Supplementary Note: Sequential Residue Replacements in a Two-Helix Minibinder Against a Plasmid Stabilization Protein

The target is a plasmid stabilization protein from the Parcubacteria group, and the sequence shown may be one domain of it.

Target sequence: MRRLLTTPRFDRRLETFLKRHPELTATVHRAMTVLTGERYPANFRTHKLGGILKGCLGASISFEYRIVFVLSPGTICFIDIGTHDEVYR

Starting binder sequence: SREELIEVLSQAVLDAEEVQKYVARLFFPLWLRVAAHGEVKSKRFKNLLKELKKAIKKVEKKAKSKDLKKKVKKLEKQAKKVEKLAKEVENQ

Predicted starting complex, target first:
Amino acid sequence: MRRLLTTPRFDRRLETFLKRHPELTATVHRAMTVLTGERYPANFRTHKLGGILKGCLGASISFEYRIVFVLSPGTICFIDIGTHDEVYR
Amino acid sequence: SREELIEVLSQAVLDAEEVQKYVARLFFPLWLRVAAHGEVKSKRFKNLLKELKKAIKKVEKKAKSKDLKKKVKKLEKQAKKVEKLAKEVENQ
Repeated sequence: MRRLLTTPRFDRRLETFLKRHPELTATVHRAMTVLTGERYPANFRTHKLGGILKGCLGASISFEYRIVFVLSPGTICFIDIGTHDEVYR
Repeated sequence: SREELIEVLSQAVLDAEEVQKYVARLFFPLWLRVAAHGEVKSKRFKNLLKELKKAIKKVEKKAKSKDLKKKVKKLEKQAKKVEKLAKEVENQ
């Protein structure tokens, strides 16, 4: 299992996101749990991000929503969550 | 142990989703704070736990079926276990 880290920005964005989308609570929890696991989970369409998010990875937690994170040896740090447009801003 | 606390919280998120989404939204930040930050002492953590207990009690009062009452009692036991484990972790 990777060490799970979050940024203050992620903590705020997540709180707002789950308030707006309470039906996605279990979905986000499962995604974060699976992504924290030792294996790279292909079923979340995880991919490298470009532009202002260069160095970050993105995973689809649903059709509309993405979670952004950075992998390092033994750690995962969650950076942002939201729509494609919201996370690329 | 911290690992046991994380595991109880993780299962409680899933169990609460079956009962009421608001209760799941309270278990989730408790899970995240322990899992990401080892947070069991803060005013924020303790306030979340207070809100969680209040929310479970409200759902218990509204529960009409035997099946739903059983699920709500499980959530209540899980919240008590979280409080107990958090105190144990805090004292280590």

Every structure and every binding effect described here is computed; none has been measured.

The first design carries the replacement L32M in helix 2 of the binder, and its predicted binding is about equal to that of the starting sequence, which remains the current lead. L32 makes only light contact with target residues L4, T6, D11, L14 and M32. M32 of the binder settles more firmly against L14 but gives up the others. Both side chains are nonpolar and similar in size, which probably explains the near-equality.

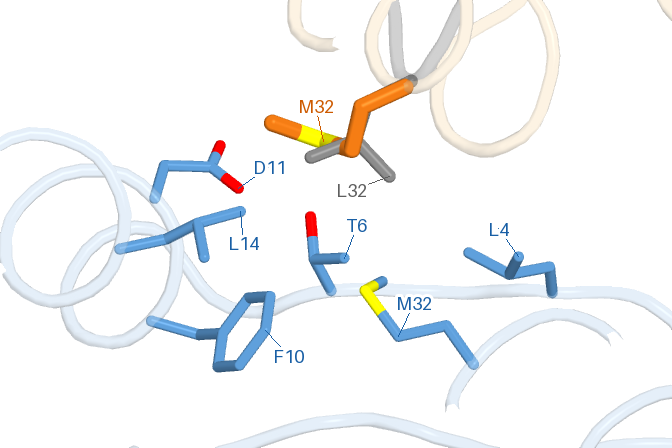
Close-up of L32M with target residues L4, T6, F10, D11, L14 and M32; the old side chain is gray, the new one orange and the target blue. The close-ups each come from a single predicted structure, whose polar contacts are dashed; some don't hold up in repeat predictions, and the text doesn't count them.

The next design tests V13Y in helix 1, and predicted binding is far weaker, so the lead is unchanged. In the lead, V13 rests against target H29. The model cannot place Y13 with any confidence, so no replacement contact can be described. The likely reason is size: tyrosine is much larger than valine, and the space beside H29 may not admit it.

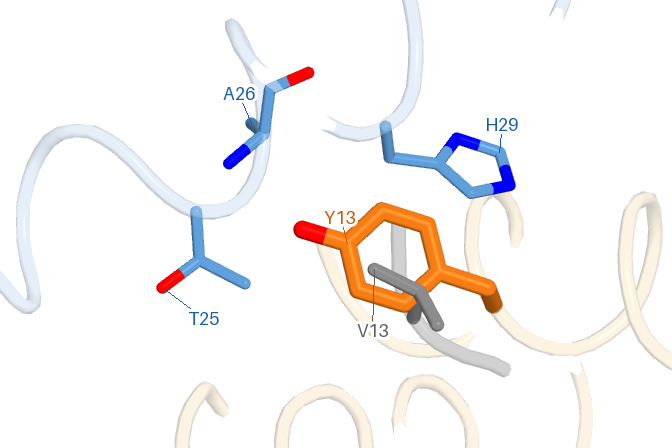
Close-up of V13Y with target residues T25, A26 and H29.

One helical turn earlier, the replacement S10I also gives far weaker predicted binding, and it is not carried forward. S10 forms a hydrogen bond with target H29. Isoleucine has no polar side-chain group with which to form one, and its position in the model is uncertain. Loss of that polar partner is a plausible cause.

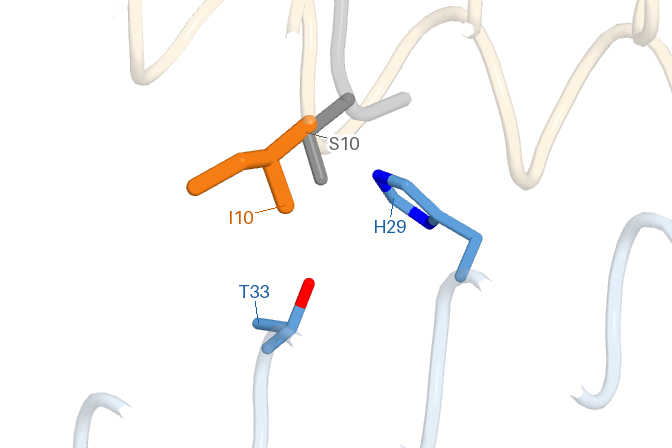
Close-up of S10I with target residues H29 and T33.

L14N, also in helix 1, outperforms the current lead in silico and becomes the new lead. The contacts say little about why. L14 only grazes target H29, and N14 touches A26 and H29 just as lightly. The replacement exchanges a greasy side chain for a polar one at a place with little target contact, but the interface itself does not account for the predicted gain.

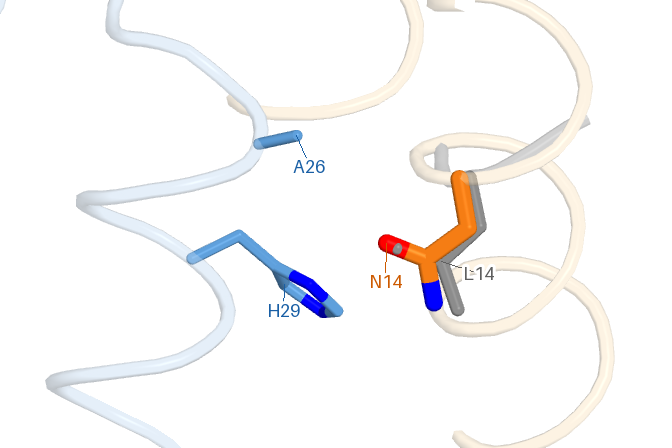
Close-up of L14N with target residues A26 and H29.

With N14 in place, the replacement A24Y in helix 2 makes predicted binding far weaker, and the lead stands. A24 is a small residue lying lightly against target T25. Y24 has no reliable position in the model. Tyrosine's bulk is probably too much for a site where the binder backbone runs close to the target.

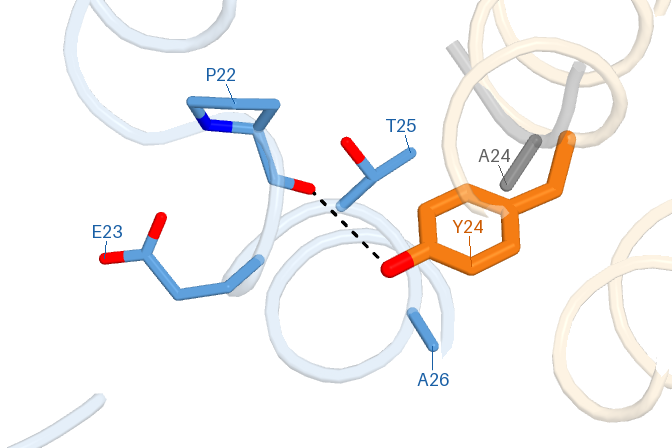
Close-up of A24Y with target residues P22, E23, T25 and A26.

The following design combines E17Q in helix 1 + F28M in helix 2. It outperforms the current lead in silico, and both replacements are carried forward. E17 lies against target A26; Q17 keeps that contact and its side chain adds hydrogen bonds to the backbone of P22, E23, T25 and A26. M28 retains the contacts of F28 with L18, T25, V28 and H29 but loses L14. Elsewhere, binder Y22 now meets target P22, and A24 sits more firmly on T25. Removing a negative charge near the acidic E23 may help, but the two replacements are not separated, so neither can be credited alone.

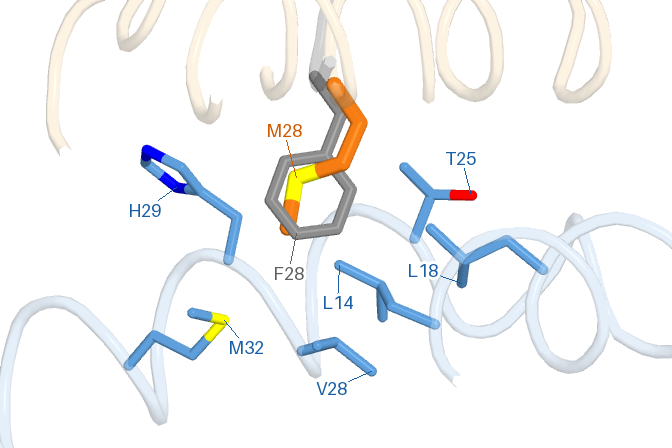
Close-up of F28M with target residues L14, L18, T25, V28, H29 and M32.

H37Y, near the far end of the helix 2 contact region, leaves predicted binding about the same, and the current lead is kept. H37 hydrogen-bonds to T6 and D11 of the target. Y37 loses D11 but bonds to T6 through both that residue's backbone and its side chain, while binder L32 and A36 gain contact with T6 and L4 respectively. Tyrosine, like histidine, can hydrogen-bond, which may be why the exchange is nearly neutral.

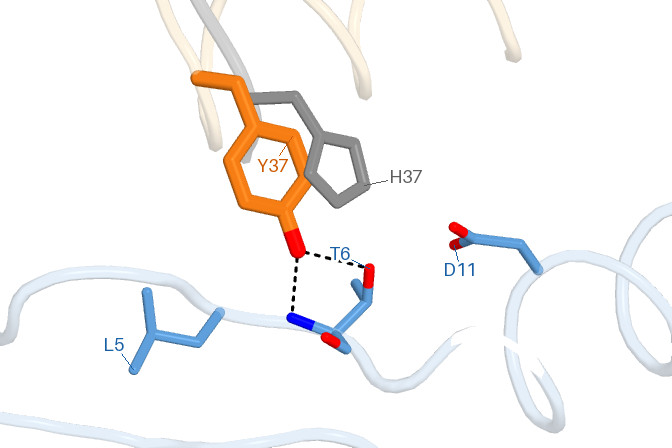
Close-up of H37Y with target residues L5, T6 and D11.

In the middle of helix 2, the replacement P29W gives stronger predicted binding and is adopted into the lead. P29 has no lasting contact with the target. W29 covers L14, E15 and L18 on a target helix, and nearby V13 reaches A26 while R25 reaches T25. There is a small cost, since Q17 loses its bond to the backbone of E23 and Y22 leaves P22. The broad aromatic surface of tryptophan, laid over two leucines, is the probable source of the gain.

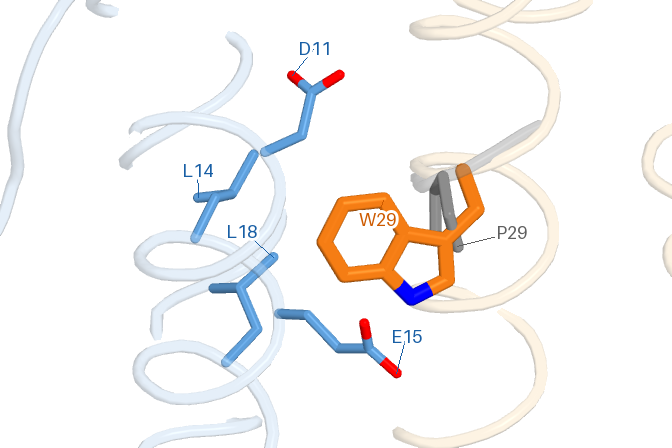
Close-up of P29W with target residues D11, L14, E15 and L18.

The next design joins R25S + A36D, both in helix 2, and its predicted binding is far weaker; the lead is unchanged. R25 spans target L18, P22 and T25, whereas S25 only brushes T25. D36 gains contact with L5 and a hydrogen bond to T6, yet H37 loses its bonds to T6 and D11. Serine is too short to replace arginine's reach, which may matter here, but the pair does not show how much each replacement costs.

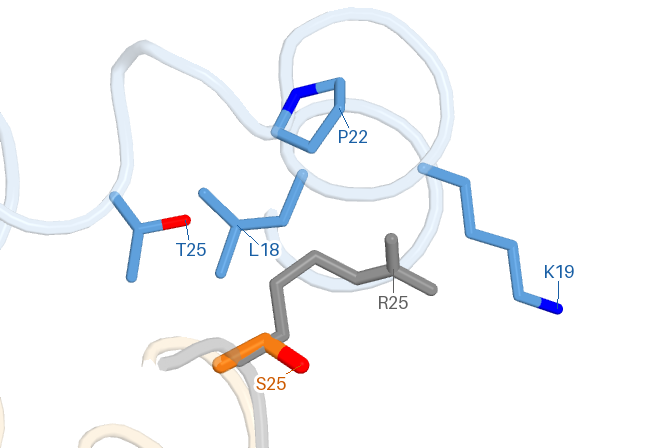
Close-up of R25S with target residues L18, K19, P22 and T25.

A24P + R33A, again both in helix 2, underperforms the current lead in silico, and neither replacement is kept. P24 still rests on target T25, as A24 does. R33 forms a salt bridge with D11 that A33 cannot make, and A33 finds no lasting contact of its own. Contact with E23 passes from K21 to Q17. The lost charge pair may contribute, though the proline could equally be responsible.

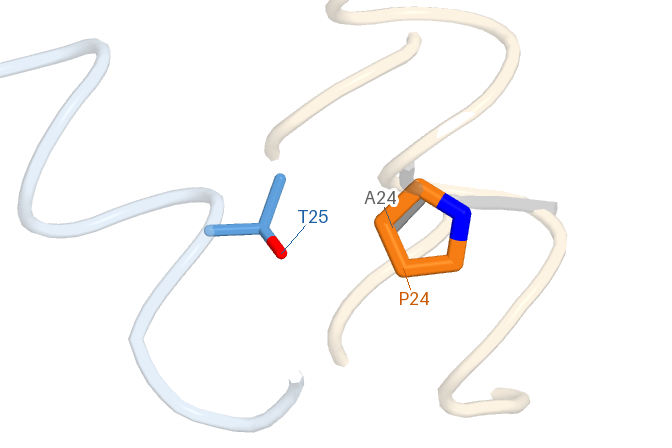
Close-up of A24P with target residue T25.

A36H gives weaker predicted binding, and the lead remains as it was. A36 makes slight contact with L4, L5 and T6 on a target strand. H36 engages all three more fully and hydrogen-bonds to the backbone of L4 and to T6. In exchange, R33 loses its salt bridge with D11, and H37 loses its bonds to T6 and D11. The larger side chain seems to gain its own contacts at its neighbours' expense.

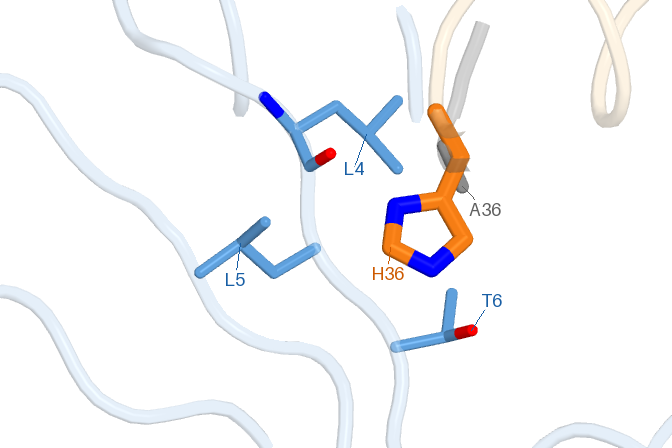
Close-up of A36H with target residues L4, L5 and T6.

At position 24, the smaller step A24V also weakens predicted binding, and alanine stays. V24 keeps the contact with target T25, but Q17 on the neighbouring helix loses its hydrogen bonds to the backbone of P22, T25 and A26. Valine is only modestly larger than alanine, so the result suggests that even a little extra bulk is poorly tolerated here.

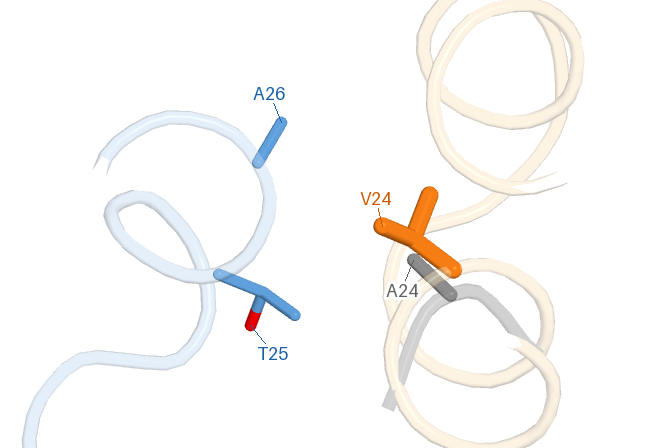
Close-up of A24V with target residues T25 and A26.

R25H + L32F, both in helix 2, leads to far weaker predicted binding, and the current lead is retained. F32 gains broad contact with T6, F10, D11, L14 and M32, where L32 has only light contact. H25, however, touches L18 and T25 weakly and misses P22. V13 also leaves A26, and Q17 loses its bonds to the backbone of P22 and T25. Histidine is shorter than arginine, a possible reason, but the two changes cannot be told apart.

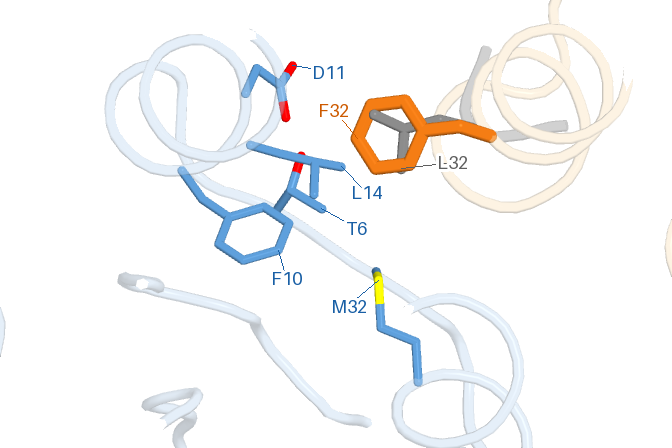
Close-up of L32F with target residues T6, F10, D11, L14 and M32.

The design with V13A + Q17L, both in helix 1, has far weaker predicted binding and is set aside. V13 rests on target A26 and H29, while Q17 contacts A26 and bonds to the backbone of P22, T25 and A26. Neither A13 nor L17 can be placed dependably. Alanine offers less nonpolar surface than valine, and leucine cannot hydrogen-bond through its side chain; either loss, or both, could be involved.

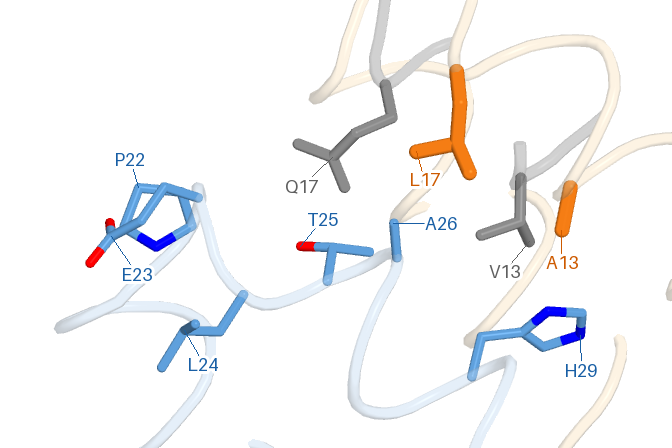
Close-up of V13A + Q17L with target residues P22, E23, L24, T25, A26 and H29.

W31L, in helix 2, makes predicted binding far weaker, so W31 stays in the lead. The tryptophan covers target L4, H29 and M32; L31 retains only a faint touch on H29. The disturbance spreads, with S10 losing its hydrogen bond to H29, V13 its contact with A26 and M28 its contact with V28. Leucine remains nonpolar, so the likely deficit is tryptophan's size and aromatic surface.

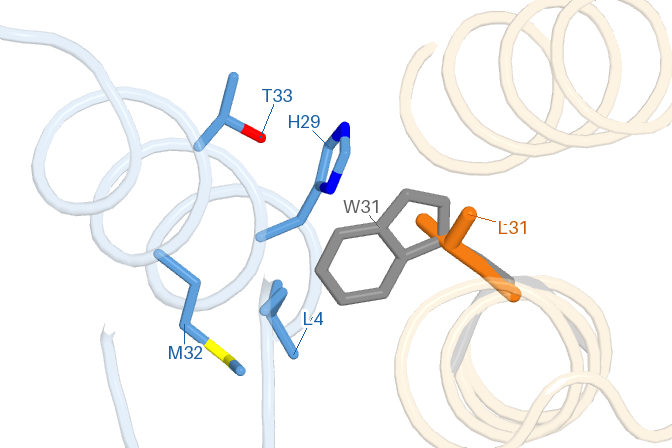
Close-up of W31L with target residues L4, H29, M32 and T33.

V13S, this time a single replacement in helix 1, again gives far weaker predicted binding and is not adopted. S13 loses the contacts with A26 and H29 and only skims T25, and Q17 loses its bonds to the backbone of P22, T25 and A26. Serine is smaller and more polar than valine, and it probably leaves the nonpolar contact at this position unfilled.

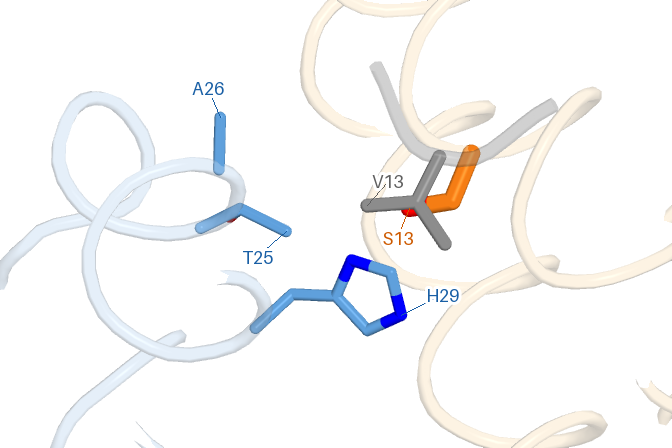
Close-up of V13S with target residues T25, A26 and H29.

W29N + W31M removes both helix 2 tryptophans, and the design is far weaker in predicted binding than the current lead, which is kept. W29 covers L14, E15 and L18; W31 covers L4, H29 and M32. Neither new side chain has a trustworthy position. Much aromatic surface is lost at once, a reasonable explanation, although the design does not divide the cost between the two sites.

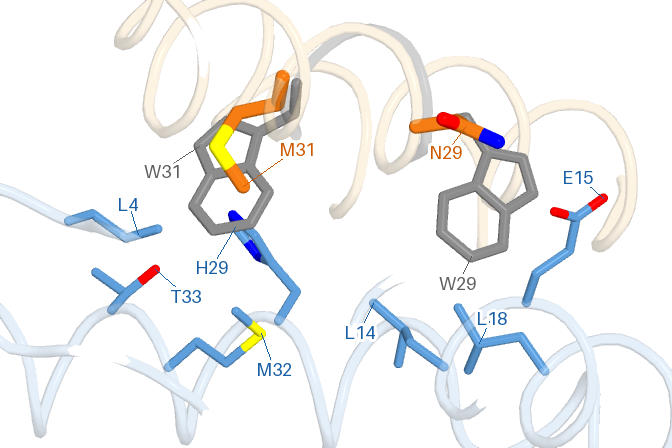
Close-up of W29N + W31M with target residues L4, L14, E15, L18, H29, M32 and T33.

Q17K in helix 1 leaves predicted binding about the same, and the current lead keeps glutamine. K17 maintains contact with A26 but makes none of Q17's hydrogen bonds to the backbone of P22, T25 and A26. Those bonds therefore seem not to be decisive by themselves. Lysine's positive charge near the acidic E23 may compensate.

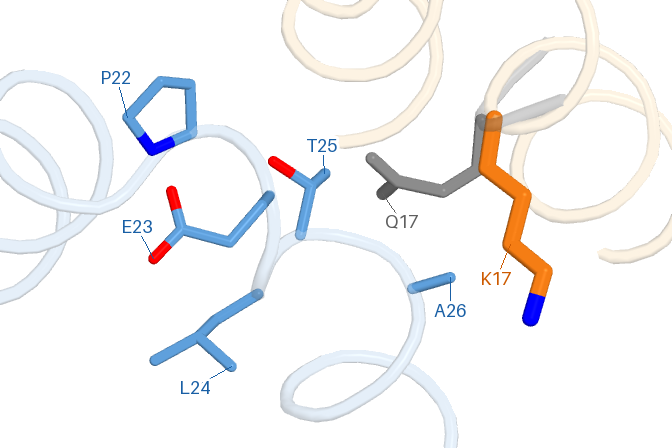
Close-up of Q17K with target residues P22, E23, L24, T25 and A26.

The design with V13A in helix 1 + R33F in helix 2 gives far weaker predicted binding, and the lead is unchanged. A13 just reaches H29, and F33 has no lasting target contact in place of R33's salt bridge with D11. Q17 loses its backbone bonds. New contacts appear, with N14 bonding to H29, W29 meeting D11 and R44 pairing with E15, but they do not rescue the prediction. Lost nonpolar surface at 13 and lost charge at 33 may both contribute.

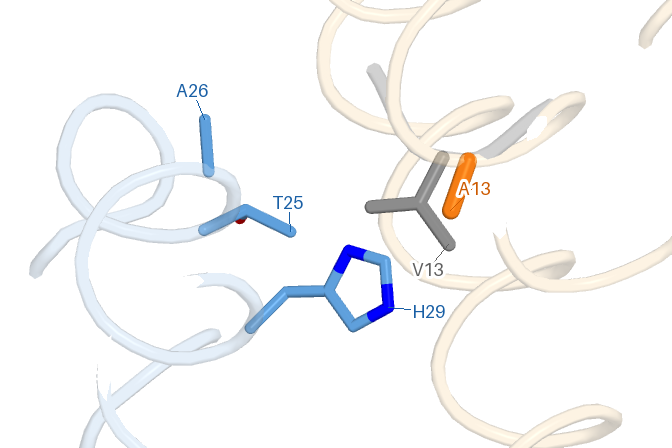
Close-up of V13A with target residues T25, A26 and H29.

The overall best design is therefore the starting sequence with L14N + E17Q + F28M + P29W, and its predicted binding is far stronger than that of the start.

Final binder sequence: SREELIEVLSQAVNDAQEVQKYVARLFMWLWLRVAAHGEVKSKRFKNLLKELKKAIKKVEKKAKSKDLKKKVKKLEKQAKKVEKLAKEVENQ

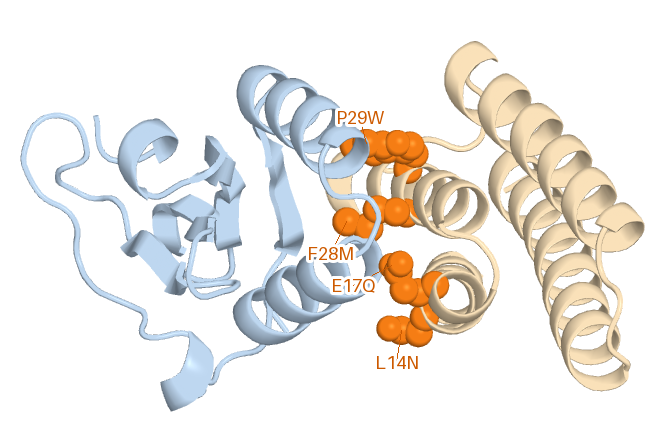
The whole final complex, with the target in pale blue, the binder in pale orange and the side chains that differ from the start as orange spheres.

Taken together, the predictions favor a binder that lays two helices over the target's helical surface and adjoining strand. In helix 2, they favor a large aromatic side chain at 31, over L4, H29 and M32, and tryptophan at 29, over L14, E15 and L18. In helix 1, they favor valine at 13: tyrosine, serine and, in combinations, alanine all fare far worse, which points to a nonpolar side chain of middling size. Serine at 10 is favored for its hydrogen bond to H29.

Position 24 calls for alanine, since valine and tyrosine both weaken the prediction. Arginine at 25 appears valuable for its reach across L18, P22 and T25, and arginine at 33 for its charge pairing with D11, but both were replaced only alongside other residues, so these lessons are provisional. A small residue at 36 is preferred to histidine.

Some positions are more forgiving. Glutamine and lysine serve about equally at 17, histidine and tyrosine at 37, and leucine and methionine at 32. Asparagine at 14 is favored without a clear structural reason, and the merit of methionine at 28 is unresolved because it arrived with E17Q. What the predictions advise against is bulk at 24, loss of nonpolar surface at 13 or 31, and new contacts that cost neighbouring residues their own.